Designing an antibody against ribosomal protein bL28

The target is bL28, a protein of the large subunit of the bacterial ribosome. The site considered here is a stretch of beta strand, together with nearby loops and the end of a helix.

Target sequence: MSRECAVTEKKPMSGHNVSHANNKTKRRFDVNLQNVSLYSEKLKRSISLRVTNHGLRTIEHNGGIDAYVLSTPASKLSLIMRDLKKKLKSA

Starting antibody Fv: VH: EVQLVESGGGLVKPGGSLKLSCTASGFTFSNSFMSWVRQTPEKRLEWVAFINRLSKYKYYPDTVKGRFTISRDNAENTLYLQMSSLKSEDTAIYYCAREHDGLYDYWGLGTTLTVSS VL: DIQMTQSPSSLSASLGGRVTITCKASQDIDDKLAWYQHKPGKGPRLLIHYASTLQPGIPSRFSGSGSGRDYSFSISNLEPEDVATYYCLQNERGNSFGAGTKLELK

A model of the two together, with the target as the first chain:
């Protein structure tokens, strides 16, 4: 659906620089996204997300997907992560 | 193209032990969460074990906790279920299933365990 | 734990007919409900997820609906290959299966 990282919501950059620089920046950003499955202990199920390697390390550093989502303000979460936060609060 | 093939079922006396195997093909086994689900003689479906990709997290319902152990060998694309202290209520067809987004999207054909005197 | 109450336990219907099976959850499951078909000697087959979304390759004569705690599954234009046991599954918190509905042809 979205090519944005579920953790950071960064979009591919565009700019007015030479087209080669813009293309390289977009290709680097897109290559950094990966599909991962993360387990929610509170919901007792897996959740599929598109994240950067940085985003995945951020989730792991916070102690997993549940802890990350619960400790992060909704305004900084992707739509998928906001939905997850709502469900985790009602668990 | 996704295939899951269970084996190792049989007839066991109460208190006995048995190990089931499930060989996977047609997908990247090491990137998948896996479960065992059983169908009782009354035709009920019950989840019995879950394992994450790297075996860091394993979960069981209270009915089998302490008696069943799920494991996997990602190099051999194989899922296992070690069962001990078997009871008559463990009699069932055991299915290996791939879990995705909280659903079992692919299942094997099942292997039958009968626990009887 | 979320309990799923599936009814009826068995059905008998004619070829070309229509049947409806229901599942009621003990609490709101936010459309996280799936329907499975199970035939002897085979593994269960996922037909519908998220209450109403058909899996690829599943005929449109299978349908699902519902919300909150109350969900329905229907098969129209019944065919001989539809003889099976059907199960609902909630996947909002862990998972729980309904008790199943055995479908037979008259």
């Amino acid at each position: 659906m979205s090519r944005e990282c579920a953790v950071t919501e960064k979009k591919p950059m565009s700019g007015h620089n030479v087209s080669h620089a813009n293309n390289k920046t977009k290709r680097r950003f897109d290559v950094n996204l990966q599909n991962v499955s993360l387990y929610s202990e509170k919901l007792k199920r897996s959740i599929s997300l598109r994240v950067t390697n940085h985003g995945l390390r951020t989730i792991e550093h916070n102690g997993g997907i549940d802890a990350y989502v619960l400790s992060t303000p909704a305004s900084k979460l992707s739509l998928i992560m906001r939905d997850l936060k709502k469900k985790l609060k009602s668990a | 193209e996704v295939q899951l093939v269970e084996s190792g079922g049989g007839l066991v006396k109460p208190g006995g032990s048995l190990k089931l195997s499930c060989t996977a093909s047609g997908f990247t086994f090491s990137n998948s969460f896996m479960s065992w689900v059983r169908q009782t003689p009354e035709k009920r479906l019950e989840w019995v074990a879950f394992i994450n990709r790297l075996s860091k997290y394993k979960y069981y319902p209270d009915t089998v906790k302490g008696r069943f152990t799920i494991s996997r060998d990602n190099a051999e694309n194989t899922l296992y279920l070690q069962m001990s202290s078997l009871k008559s209520e463990d009699t069932a067809i055991y299915y290996c299933a791939r879990e995705h987004d909280g659903l079992y999207d692919y299942w094997g054909l099942g292997t039958t365990l009968t626990v009887s005197s | 734990d979320i309990q799923m109450t599936q009814s009826p336990s068995s059905l008998s219907a004619s070829l070309g007919g229509r049947v409806t099976i229901t599942c009621k959850a003990s609490q709101d499951i936010d459309d996280k409900l799936a329907w499975y078909q199970h035939k002897p000697g085979k593994g269960p087959r996922l037909l519908i997820h998220y209450a109403s979304t058909l899996q690829p390759g599943i005929p449109s004569r299978f349908s699902g609906s519902g919300s909150g705690r109350d969900y329905s599954f229907s098969i129209s234009n019944l065919e001989p290959e539809d003889v099976a046991t059907y199960y609902c599954l909630q996947n909002e918190r862990g998972n729980s299966f309904g008790a199943g509905t055995k479908l037979e042809l008259k």

All structures and binding effects here come from computation, and none has been checked by experiment. Antibody residues are marked VH or VL and numbered sequentially along each chain. Each candidate is made from, and compared with, the best design so far, called the parent sequence. The starting antibody has no reliable modeled position on the target.

1. What does VH G102D do? The glycine lies in CDR-H3, with no contacts that can yet be assigned. Prediction: affinity decreases. The candidate also lacks a dependable pose, so contacts cannot explain the loss, and the parent sequence stays.

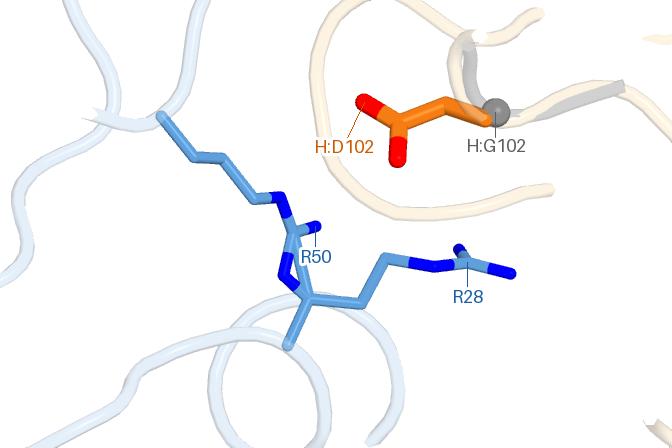
VH G102D near target R28 and R50, with the parent overlaid on the candidate's pose; in the close-ups, old side chains are gray, new ones orange and target residues blue. These views use one predicted model apiece and draw its polar contacts as dashes; a bond that most other predictions lack is treated as absent in the text.

2. How does VH R53H/G102W fare? Neither R53 in CDR-H2 nor G102 has a known partner. Prediction: the pair is computed to be unfavorable. Placement remains uncertain, and the effects of the two mutations cannot be separated.

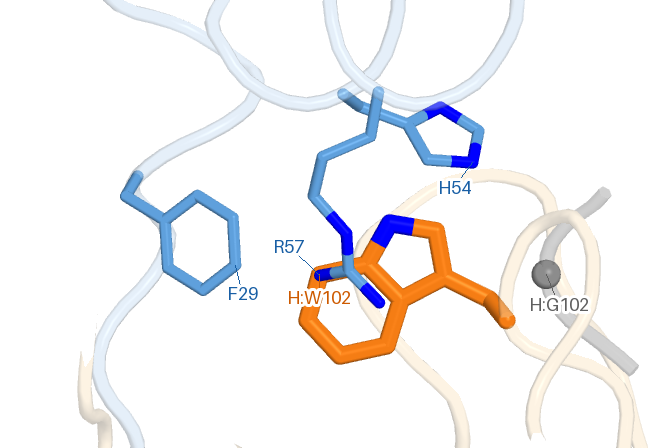
VH G102W near target F29, H54 and R57, with the parent overlaid on the candidate's pose.

3. What happens with VH F33N? This CDR-H1 phenylalanine likewise has no assignable contacts. Prediction: affinity increases. The antibody now takes a defined position, in which VH N33 hydrogen-bonds to target S37. A small amide probably suits that strand's hydroxyl better than a bulky nonpolar ring does. This candidate becomes the parent sequence.

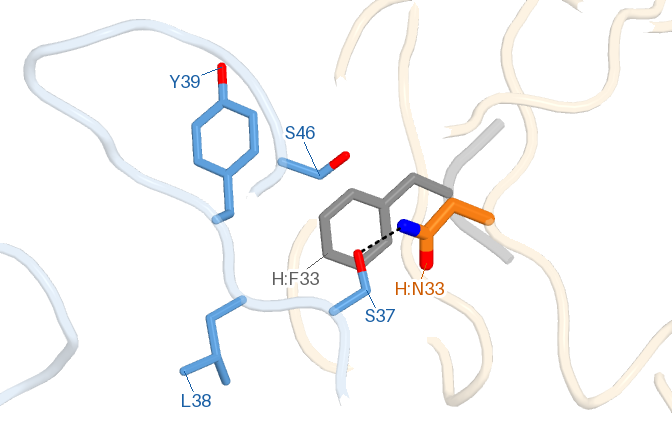
VH F33N with target S37, L38, Y39 and S46.

4. What about VH D101S/VL E92Q? VH D101 in CDR-H3 hydrogen-bonds to target S46 and S48. VL E92 in CDR-L3 forms salt bridges with target R45 and K87, lies against K87 and binds R45 through its backbone. Prediction: binding is greatly reduced, and the pose is no longer reliable. Serine may be too short to replace the aspartate, and glutamine cannot form salt bridges. Either could be responsible.

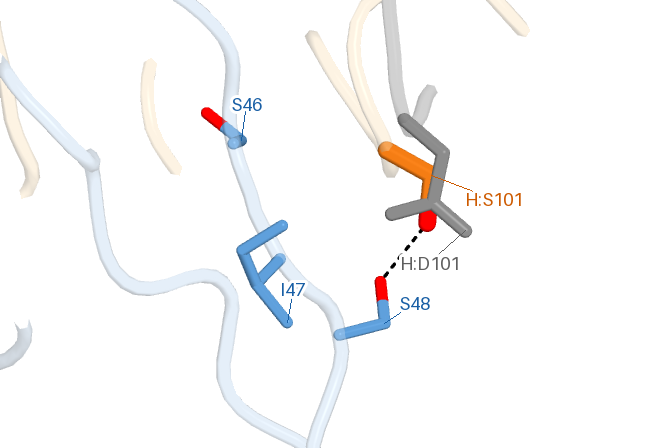
VH D101S with target S46, I47 and S48.

5. How does VH Y59N/VL K32P/E92I/G94D compare? VH Y59 rests against target Y39 and E41, hydrogen-bonding to the latter. VL K32 sits near the like charges of target R45 and K87, which VL E92 pairs with. VL G94 bonds backbone to backbone with target L43 and K44. Prediction: affinity decreases sharply. No clear pose survives. Lost charge pairing or distorted loops could contribute, but no single mutation can be blamed.

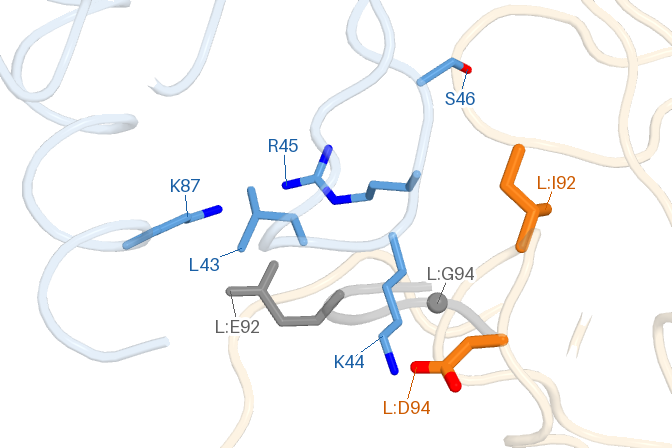
VL E92I/G94D with target L43, K44, R45, S46 and K87, with the candidate overlaid on the parent's pose.

6. What is the effect of VH Y57H? This CDR-H2 tyrosine makes no lasting contact with the target. Prediction: binding is essentially unchanged. The histidine finds no steady partner either, which likely explains the tolerance. The parent sequence keeps its tyrosine.

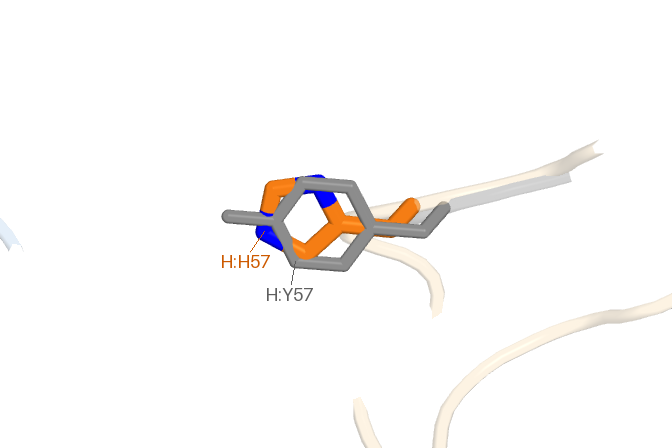
VH Y57H, with no target residue close enough to draw.

7. Where does VH N33T/VL D30E lead? VH N33 hydrogen-bonds to target S37. VL D30 in CDR-L1 forms a salt bridge with target K87, close to the like charge of target D83. Prediction: the pair is computed to be strongly unfavorable, and placement becomes uncertain. Threonine is still polar and glutamate still acidic, so exact shape and reach may matter at one or both positions.

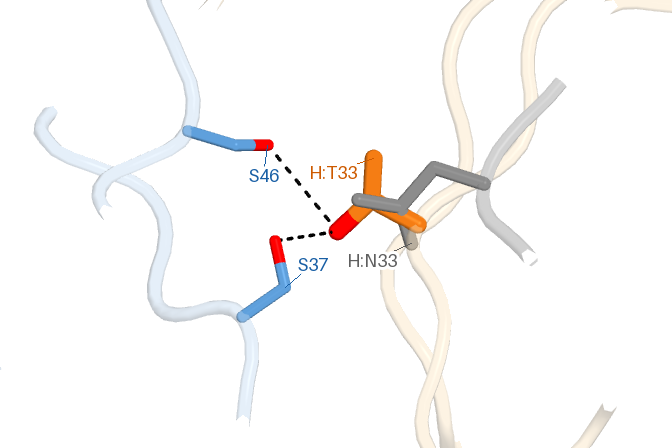
VH N33T with target S37 and S46.

8. What does VL D30E/G94D do? VL D30 pairs with target K87, while VL G94 meets the backbone of target L43 and K44. Prediction: binding is much reduced, with no trustworthy pose. Aspartate may crowd the close backbone approach that glycine allows. However, VL D30E also appears in candidate 7 and could account for both losses.

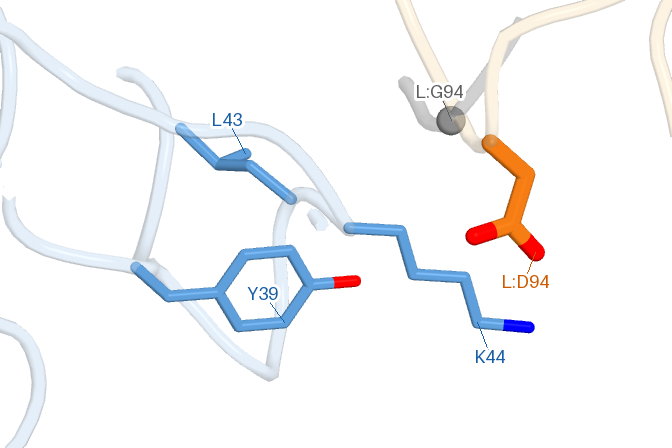
VL G94D with target Y39, L43 and K44.

9. How does VH N33L/F50P/Y59E/VL D30A fare? VH N33 bonds to target S37, VH F50 and Y59 lean on target Y39, and VH Y59 also bonds to target E41. VL D30 pairs with target K87. Prediction: affinity decreases steeply, and the pose is undefined. The mutations remove hydrogen-bonding groups, aromatic surface and a paired charge together, and may put an acid beside target E41. Their individual costs are unknown.

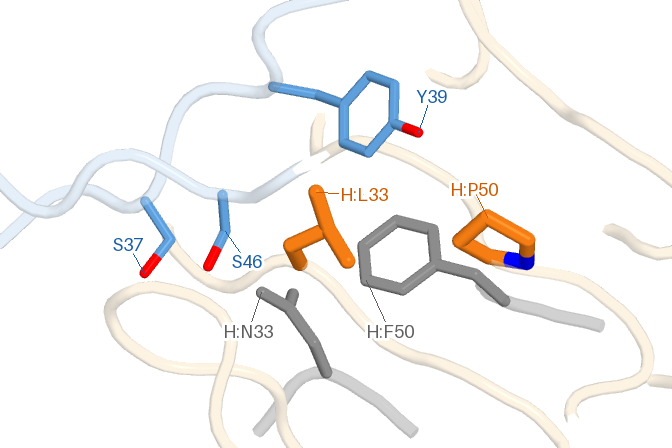
VH N33L/F50P with target S37, Y39 and S46.

10. What happens with VH N33D/Y59D/VL N91D/R93Q? VH N33 engages target S37, and VH Y59 engages target Y39 and E41. The VL N91 backbone bonds to target R45. VL R93 lies along target L43 and A91 and hydrogen-bonds to target S90 and the K87 backbone. Prediction: the set is computed to be highly unfavorable. The antibody again has no dependable position. Every mutation makes it more negative, so simply opposing the site's positive charge appears insufficient.

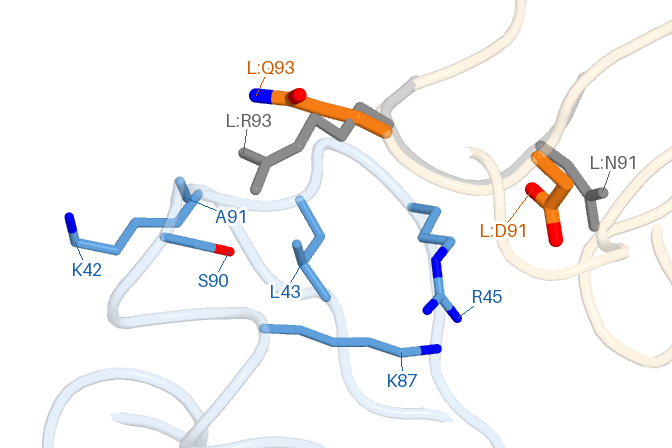
VL R93Q/N91D with target K42, L43, R45, K87, S90 and A91, with the candidate overlaid on the parent's pose.

11. What about VL N91H/N95Q? In CDR-L3, VL N91 bonds to target R45 through its backbone, and VL N95 has no steady partner. Prediction: binding is improved. VL H91 keeps the backbone bond, and VL Q95 just grazes target K44 and R45. These small differences do not clearly explain the gain or show which mutation supplies it. Both enter the parent sequence.

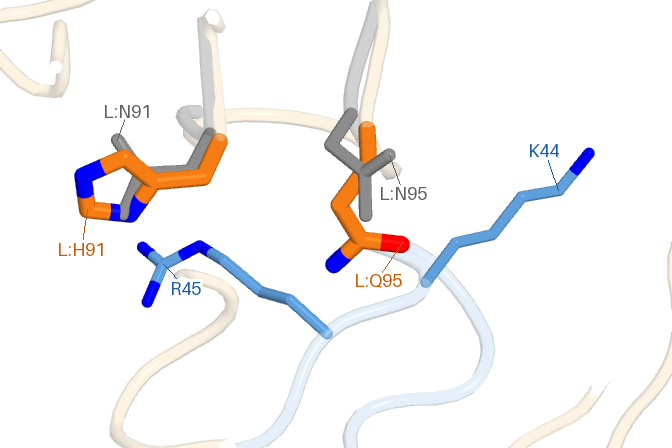
VL N91H/N95Q with target K44 and R45.

12. How does VH R53Q/G102D compare? VH R53 has no persistent contact, while the VH G102 backbone hydrogen-bonds to target S46. Prediction: affinity decreases. VH Q53 brushes target S37. VH D102 presses against target R45 and S46 and forms a salt bridge with R45, while VL K32 settles against R45. But the backbone bond at VH 102 disappears, as do VH D101's bonds to target S46 and the S48 backbone. A side chain here may disturb the loop's fit, consistent with candidates 1 and 2, though VH R53Q could contribute.

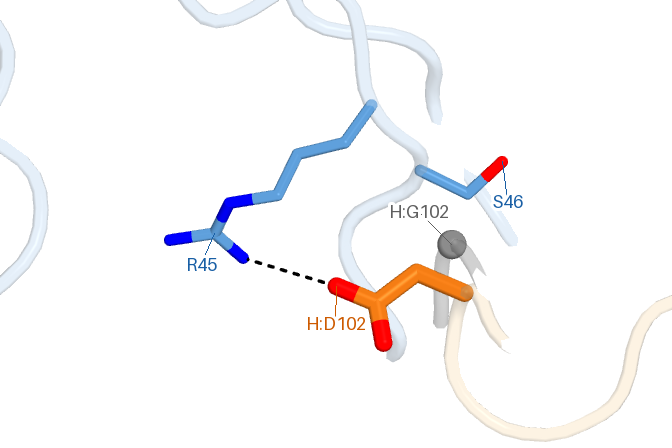
VH G102D with target R45 and S46.

13. What is the effect of VL K32E? The lysine sits near target R45 and K87, both also positive. Prediction: binding is about the same. VL E32 forms salt bridges with both, and VH D101 gains a backbone bond to R45, but VL E92 loses its salt bridge and backbone bond to R45. The new acid seems to trade one interaction for another. The parent sequence stays.

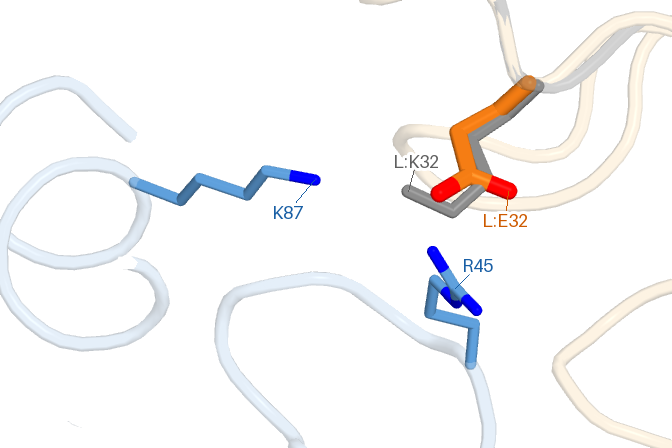
VL K32E with target R45 and K87.

14. What does VL H91F do? The histidine contacts target R45 through its backbone. Prediction: affinity is largely unchanged. Phenylalanine keeps that bond, and VH D101 nestles against target S48. A backbone contact can plausibly persist under either ring. The histidine is retained.

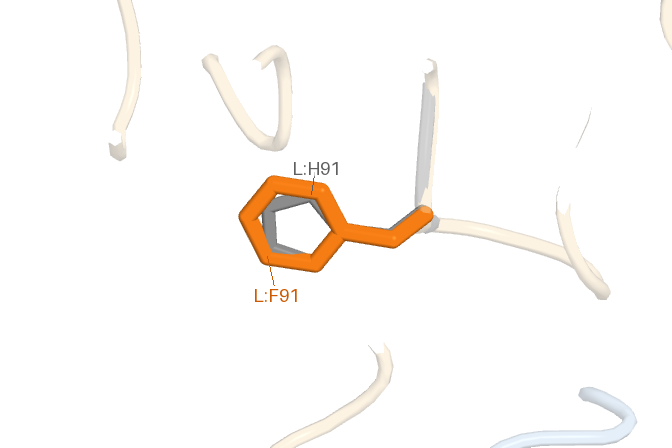
VL H91F, with no target residue close enough to draw.

15. Where does VH R53Q/Y57H/Y59V/D101N lead? VH R53 and Y57 have no steady partners. VH Y59 touches target Y39 and bonds to target E41, and VH D101 bonds to target S46 and S48. Prediction: the combination is computed to be favorable. VH H57 and V59 both rest on target Y39, the E41 contact is gone, and VH Q53 stays unengaged. VH N101 keeps the bonds to S46 and the S48 backbone, and now lies against the S48 side chain without bonding to it. VL K32 also settles against target R45. Closer packing around Y39 may help, but no mutation earns the credit alone. All four join the parent sequence.

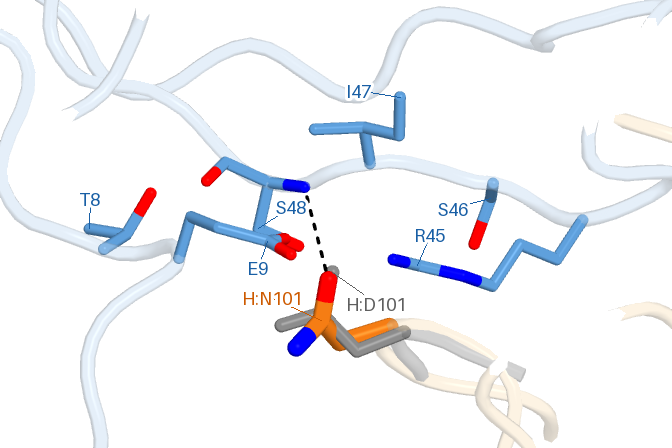
VH D101N with target T8, E9, R45, S46, I47 and S48, with the parent overlaid on the candidate's pose.

16. What happens with VL G94A? In this parent, the glycine bonds backbone to backbone with target L43. Prediction: binding is reduced. Alanine keeps that bond and adds another to target K44, but VL H91 loses its backbone bond to target R45, and VL K32 no longer rests against R45. Even a methyl group may shift this loop, which fits the losses in both candidates carrying VL G94D.

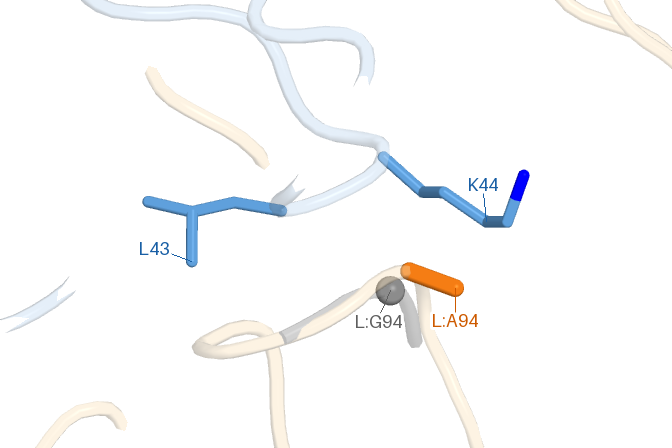
VL G94A with target L43 and K44.

17. How does VL D31W/E92Q fare? VL D31 forms a salt bridge with target K11. VL E92 forms salt bridges with target R45 and K87, alongside its backbone and packing contacts. Prediction: affinity decreases greatly. VL W31 finds no stable partner, and VL Q92 keeps the backbone bond and packing but not the salt bridges. VL K32 loses its packing against R45, and VL R93 approaches the like charge of target K44. Lost charge pairing is the likely cause, though its split between the mutations is unknown.

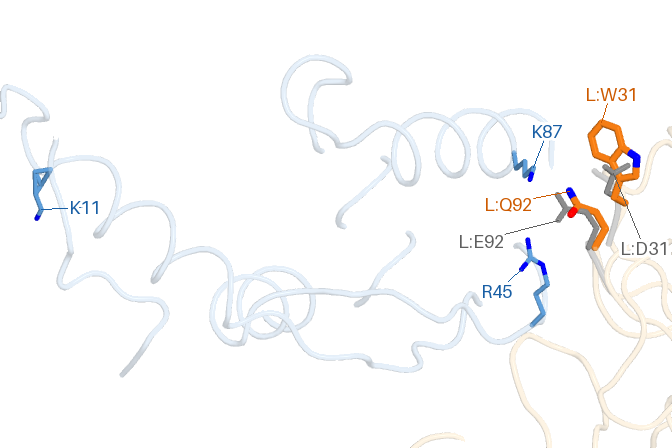
VL E92Q/D31W with target K11, R45 and K87.

The best design overall is candidate 15, which carries VH F33N/R53Q/Y57H/Y59V/D101N and VL N91H/N95Q. Its predicted binding is far better than that of the starting antibody, and its modeled interface is moderately confident.

Final sequence: VH: EVQLVESGGGLVKPGGSLKLSCTASGFTFSNSNMSWVRQTPEKRLEWVAFINQLSKHKVYPDTVKGRFTISRDNAENTLYLQMSSLKSEDTAIYYCAREHNGLYDYWGLGTTLTVSS VL: DIQMTQSPSSLSASLGGRVTITCKASQDIDDKLAWYQHKPGKGPRLLIHYASTLQPGIPSRFSGSGSGRDYSFSISNLEPEDVATYYCLQHERGQSFGAGTKLELK

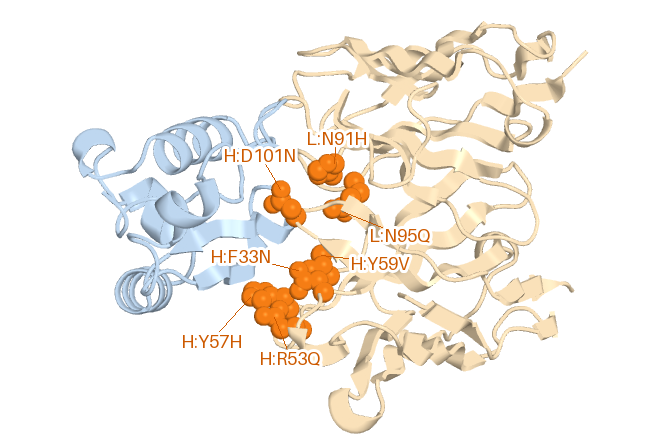
The final complex, with the target pale blue, the antibody pale orange and side chains that differ from the start shown as orange spheres.

What does bL28 want from a binder? Along the target's strand, the predictions favor small polar partners: asparagine at VH 33 for S37, the only gain traced to a single mutation, and VH E99, N101 and G102 for S46 and S48. Target Y39 is met by rings and a compact nonpolar side chain, at VH F50, H57 and V59.

On the light chain, the predictions favor keeping acids at VL D30, D31 and E92, facing target K87, K11 and R45, although these were only changed alongside other positions. VL Y50 covers target K11 and P12, VL R93 lies along target L43 and A91, and VL K32 pairs with target E9. VL 91 contributes through its backbone and accepts histidine or phenylalanine.

The predictions argue against adding side chains at VH G102 and VL G94, where backbones approach the target closely. They also discourage adding acids merely because the site is basic, since a new salt bridge can come at the expense of contacts already in place.